# A nanobody against a bacterial methyltransferase domain

A tryptophan near the end of the chain marks this site on the DNA-binding domain of a bacterial 6-O-methylguanine DNA methyltransferase. Nearby runs a helix bearing alanines and glutamates. All structures and effects described here are computed; none is measured.

Target: MRMPENFDAEVYAVVAEIPAGRVVSYKQIARLVGMPDHARRVGRALAEAPAGLPCHRVVNSAGRTVPGWTRQRELLEAEGVRFKTNGCADLARCGWMEIR

Starting nanobody: EVQLVESGGGLVQAGGSLRLFCAASGFPSPPKFMAWLRQAPGKRREWVAYIILDGGTYYADSVRDRFTISRDNAKNTVSLQMNSLKPEDTAIYFCAAYRIVADSDGNTLRLKRHWGQGTQVTVSS

In silico complex, binder last:
Amino acid sequence: MRMPENFDAEVYAVVAEIPAGRVVSYKQIARLVGMPDHARRVGRALAEAPAGLPCHRVVNSAGRTVPGWTRQRELLEAEGVRFKTNGCADLARCGWMEIR
Amino acid sequence: EVQLVESGGGLVQAGGSLRLFCAASGFPSPPKFMAWLRQAPGKRREWVAYIILDGGTYYADSVRDRFTISRDNAKNTVSLQMNSLKPEDTAIYFCAAYRIVADSDGNTLRLKRHWGQGTQVTVSS
Repeated sequence: MRMPENFDAEVYAVVAEIPAGRVVSYKQIARLVGMPDHARRVGRALAEAPAGLPCHRVVNSAGRTVPGWTRQRELLEAEGVRFKTNGCADLARCGWMEIR
Repeated sequence: EVQLVESGGGLVQAGGSLRLFCAASGFPSPPKFMAWLRQAPGKRREWVAYIILDGGTYYADSVRDRFTISRDNAKNTVSLQMNSLKPEDTAIYFCAAYRIVADSDGNTLRLKRHWGQGTQVTVSS
């Protein structure tokens, strides 16, 4: 059931729950909130996110961090997220999935 | 089992105050995002305020500066202090929290939205 309210608020609710050491993609968040083709809107919502959200745990579908945000990788590595040699977060190992 | 129970609603004159409480139980871990929503008769449910554990608060423009959301982590409760109430604040107020759960196959995450039965707030002119 979709709540009849602000898309951005639901994005923030999802991001708030991402555990340390795990990453999710913009596309996964869009799917979770019921708008699977709105990944770019997720990105815009996170650019204006309230304080305290772990936005550093959100990457694109390839595992790429936000261009120009060099501290994002440092924060993720401090939480145990692994990065591949191409510079992307290892979604296969660190993606937010129950059994992974 | 997950439960959210709202309380504190009632009838109040315009200009008055009420404090709502939400008790959360049955969550495997305390929800990090908790919110108040409201639904007036014949209208869509709308966000009123939310609070993020160890983070910020957000208020709808219509309630900013009049309502204050707060959280007591020791009691696992969220409250909404409502001051300077107006007739247009009349609604059923719902406490909400979100969980991310795996589907039965264990491979797909789903968003599970939780809210209580609500508490009625009626503001007379």

Numbering is sequential along each chain and follows no antibody scheme. Mutations are always in the binder, and each mutant is compared with the baseline, the best design so far.

## F33V/G56A/Y58N/L109V

F33 rests on target Y12 and A13, G56 shares a backbone hydrogen bond with target A51, and L109 touches target W96 and M97. Y58 has no steady partner.

Predicted affinity comes out ahead, and this mutant becomes the baseline. In a shifted pose, V109 pairs backbones with target E98, A56 meets target P50, and binder R45 forms a salt bridge with target E5. These gains may outweigh the hydrogen bonds lost.

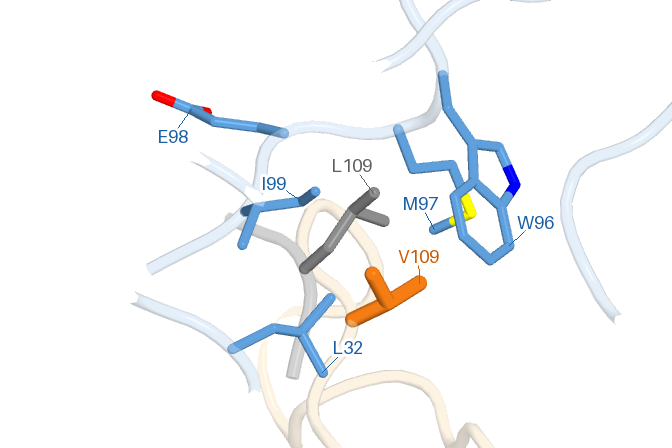
L109V near target W96 and E98, with the old side chain gray, the new one orange and target residues blue. Each close-up shows one of several predicted models, with close polar atoms joined by dashes; the description keeps to bonds found in a majority of the models.

## K32D/Y50Q/Y98R/L111V

K32 touches target A16, Y50 covers target N6, A9 and Y12, and both Y98 and L111 meet target E10.

The computed verdict is strongly detrimental, and no reliable pose emerges. Removing two aromatic rings from the helix face is a possible cause.

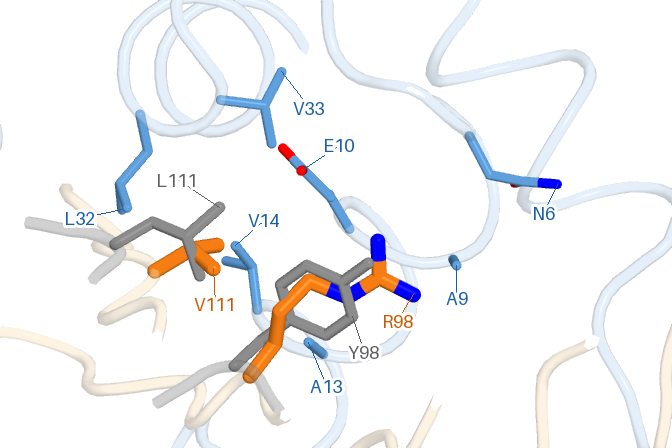
L111V and Y98R laid onto the earlier pose, near target E10, A13 and V33.

## Y50M/I52Y/V109G

Y50 lies against the helix, I52 against target Y12, P50 and L53, and V109 against target M97 and I99.

The binder is predicted to hold on far more loosely. The pose shifts: Y52 reaches target A16, but M50 loses target N6, G109 loses the backbone pairing, and the bridge to target E5 breaks. Flexible glycine may support the pairing poorly.

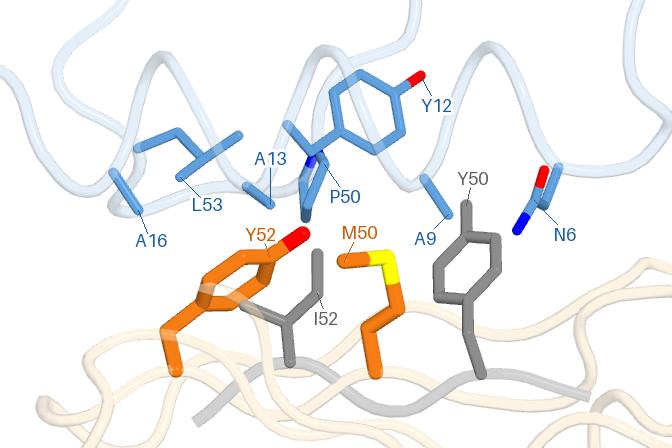
I52Y and Y50M beside target A9, Y12 and P50.

## K32P/D54N

K32 touches target A16, while D54 only grazes target A51 and G52.

Modelled affinity improves, and both mutations carry forward. P32 sits on target A13 and E17, N54 hydrogen-bonds to the backbone of target A51, and binder I100 gains a backbone hydrogen bond to target E17. Proline may steady CDR1, and asparagine, unlike aspartate, can donate a side-chain hydrogen bond.

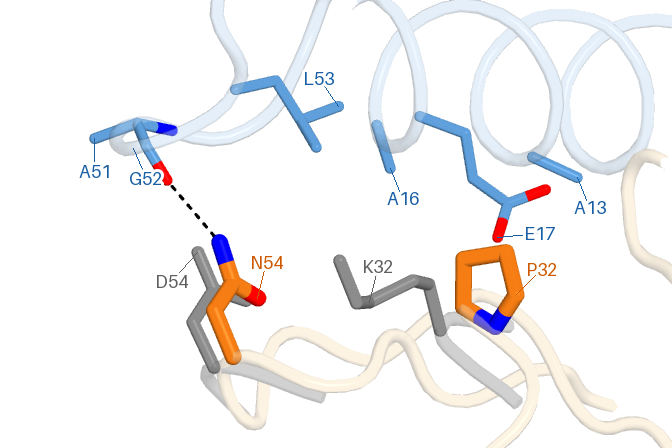
K32P and D54N with target A13, E17 and A51.

## I100Y/D103Q/T108H

I100 nestles against target V14, E17 and W96. D103 brushes target R100, and T108 touches target E98 and R100.

The prediction is a large loss, with no dependable pose. Tyrosine may be too bulky for the space beside the tryptophan.

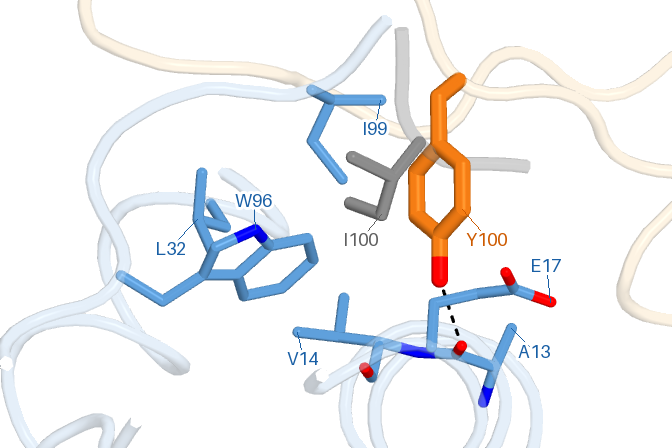
I100Y among target V14, E17 and W96.

## V33I/Y98N

Binder V33 contacts target Y12 and A13, and Y98 leans on target E10.

The expected grip is much weaker. I33 keeps the same partners, but N98 scarcely reaches the helix, and binder P32, L37 and I52 each lose a contact. The missing ring, the added bulk at 33, or both may unsettle the fit.

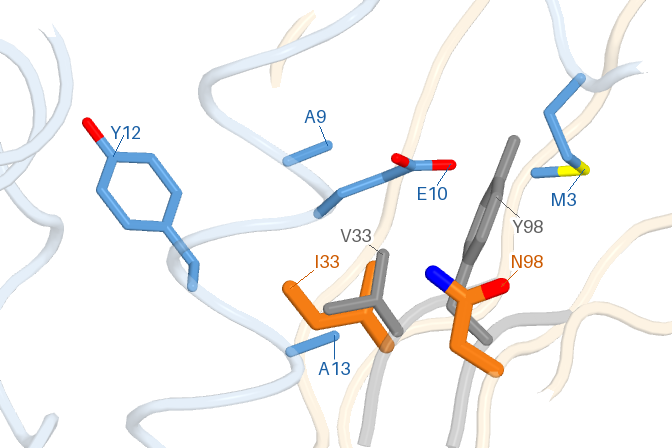
V33I and Y98N facing target E10, Y12 and A13.

## R99H/I100D/T108R

R99 grazes target E17, I100 adjoins target V14 and W96, and T108 meets target E98 and R100.

Computed affinity falls far behind, and the pose is uncertain. Aspartate would put negative charge beside nonpolar groups and target E17, a likely penalty.

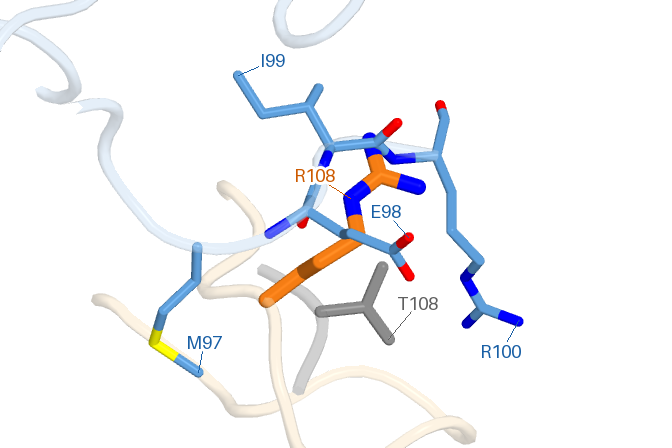
T108R laid onto the earlier pose, beside target E98 and R100.

## Y50D/N107D/R113I

Y50 covers the helix, N107 pairs backbones with target E98, and R113 bonds to target E10 and the backbone of target V33.

The modelled effect is severely detrimental, leaving no trustworthy pose. Adding two acids near an acidic surface while removing a salt bridge plausibly explains it.

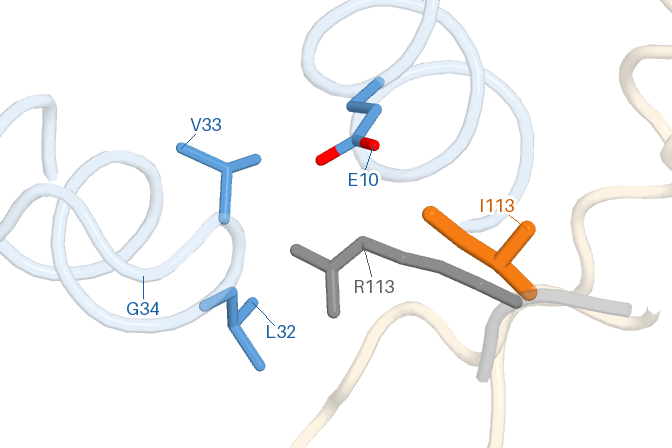
R113I laid onto the earlier pose, near target E10 and V33.

## R99Q/I100V

R99 skims target E17, and I100 touches target V14, E17 and W96.

The binder is predicted to hold on about as tightly, so the baseline stands. V100 keeps isoleucine's contacts, suggesting that a smaller branched side chain suffices. Q99 stays peripheral.

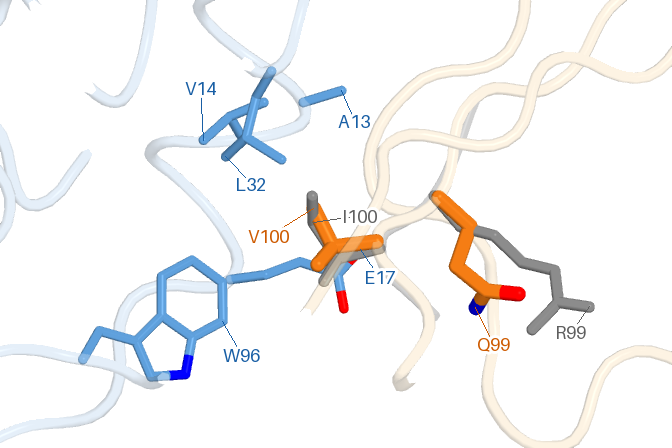
I100V and R99Q with target V14, E17 and W96.

## I100V/N107R/V109L

I100 adjoins target W96, while N107 and V109 both pair with the backbone of target E98.

Predicted affinity comes out even, and nothing carries forward. Both pairings disappear, but L109 contacts target W96 and I99, perhaps in compensation. V100 again keeps its partners.

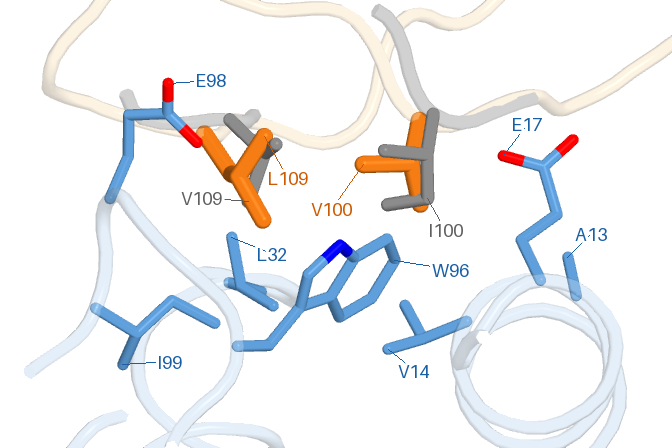
I100V and V109L around target V14, W96 and I99.

## P32Y/V33D/V109K

Binder P32 and V33 share target A13, and V109 lies along target M97 and E98.

The computed verdict is a large setback. The binder shifts, leaving Y32 without a steady partner, D33 on target M97 and K109 almost detached. Charges probably suit these formerly nonpolar positions poorly.

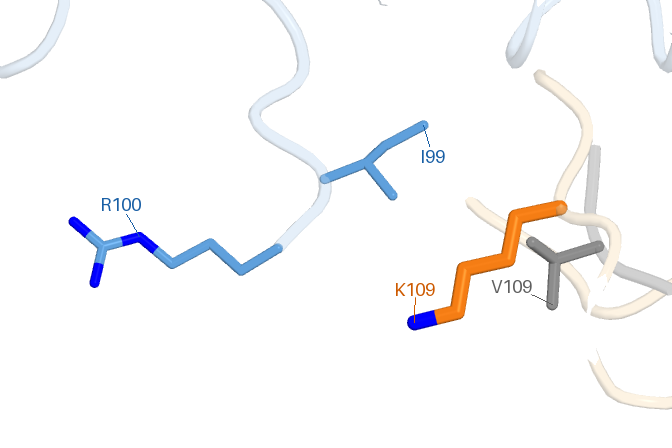
V109K near target I99 and R100, with the old binder laid onto the new pose.

## Y50Q/I52L/N107H

Y50 and I52 share target Y12, and N107 pairs with target E98.

The modelled hold is far looser. H107 keeps the pairing and Q50 hydrogen-bonds to the backbone of target A9, but L52 loses target Y12, and bonds to target E5 and E17 vanish. New polar contacts seem not to make up for these losses.

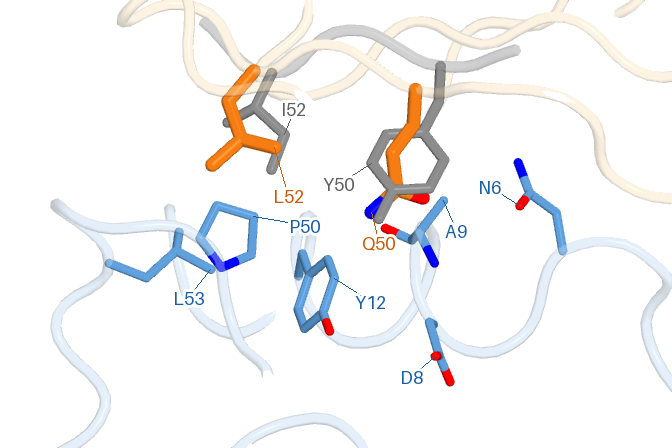
Y50Q and I52L beside target A9, Y12 and L53.

## T57A/A102R/T108H

T57 has no steady partner, A102 grazes target M97, and T108 touches target E98 and R100.

Predicted affinity comes out ahead, giving a new baseline. R102 forms a salt bridge with target E98, and H108 hydrogen-bonds to target R100, while A57 remains unengaged. Better complementarity to the charged tail is the likely reason.

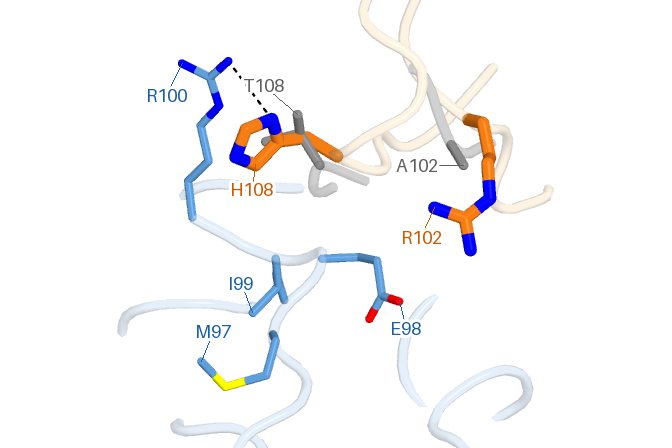
T108H and A102R alongside target E98 and R100.

## H108E/V109D

H108 bonds to target R100, while V109 touches target W96 and pairs with target E98.

The computed effect is detrimental. E108 has no steady contact, and D109 loses the pairing. Both acids may be repelled by target E98.

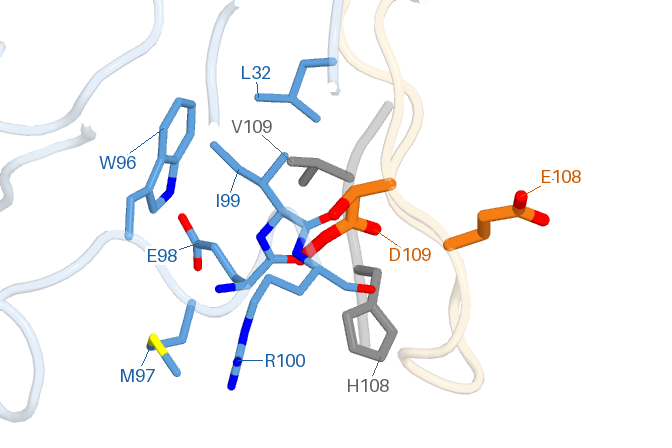
V109D and H108E near target W96, E98 and R100.

## I52L/Y98T

I52 rests on target P50 and L53, and Y98 on target E10.

The binder is expected to hold on more loosely. L52 keeps its partners, T98 trades target E10 for A13, and the hydrogen bond to target E17 disappears. Loss of the ring is the likelier cause, though neither mutation is tested alone.

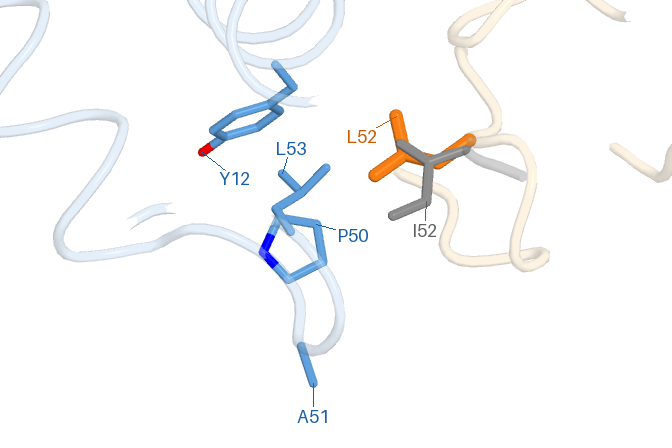
I52L against target P50 and L53.

## R99F/I100Y/R113Y

R99 brushes target E17, I100 adjoins target V14 and W96, and R113 bridges to target E10.

Modelled affinity ends far behind, without a credible pose. Crowding at binder position 100 and removal of the salt bridge may both contribute.

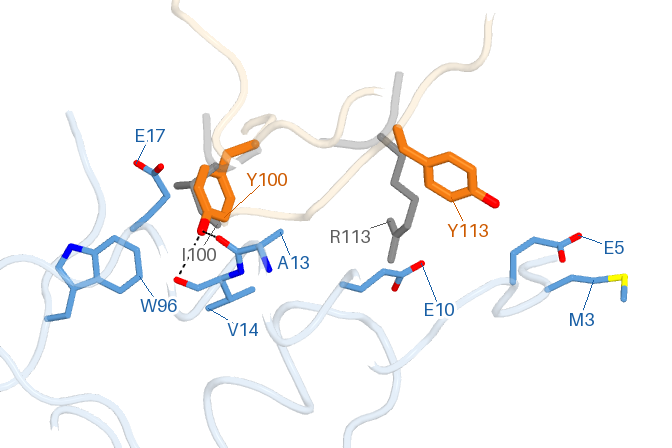
I100Y and R113Y with target E10, V14 and W96.

## What this target wants

The best design carries K32P/F33V/D54N/G56A/T57A/Y58N/A102R/T108H/L109V. It is predicted to bind far better than the starting nanobody, through a confidently modelled interface.

Final sequence: EVQLVESGGGLVQAGGSLRLFCAASGFPSPPPVMAWLRQAPGKRREWVAYIILNGAANYADSVRDRFTISRDNAKNTVSLQMNSLKPEDTAIYFCAAYRIVRDSDGNHVRLKRHWGQGTQVTVSS

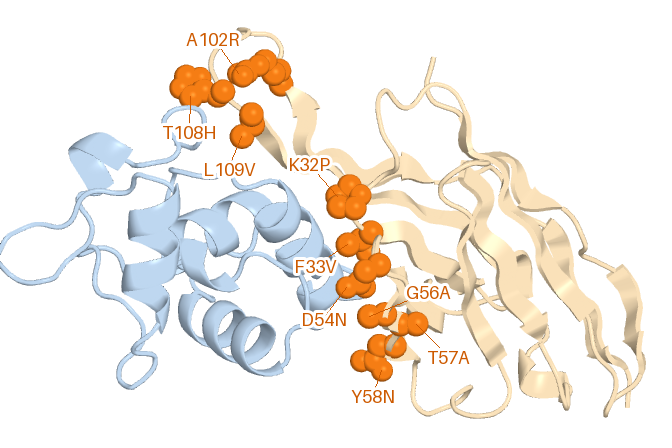
The final complex, with the target pale blue, the binder pale orange and side chains that differ from the start as orange spheres.

Because the mutations come in groups, preferences at single positions are inferences. Along the target helix, the predictions favor compact nonpolar residues at binder positions 32 and 33 and tyrosines at 50 and 98. Beside target V14 and W96, they favor isoleucine or valine at 100 and valine or leucine at 109. Binder I52 and N54 give the target's P50–L53 loop nonpolar contact and a hydrogen bond.

Around this core, the favored design matches charges: binder R45, R113 and R102 meet target E5, E10 and E98, respectively, while binder D105 and H108 engage target R100.

The predictions disfavor mutants that remove either tyrosine or R113, put an aromatic ring at binder position 100 or glycine at 109, or introduce charge at 33, 100 or 109.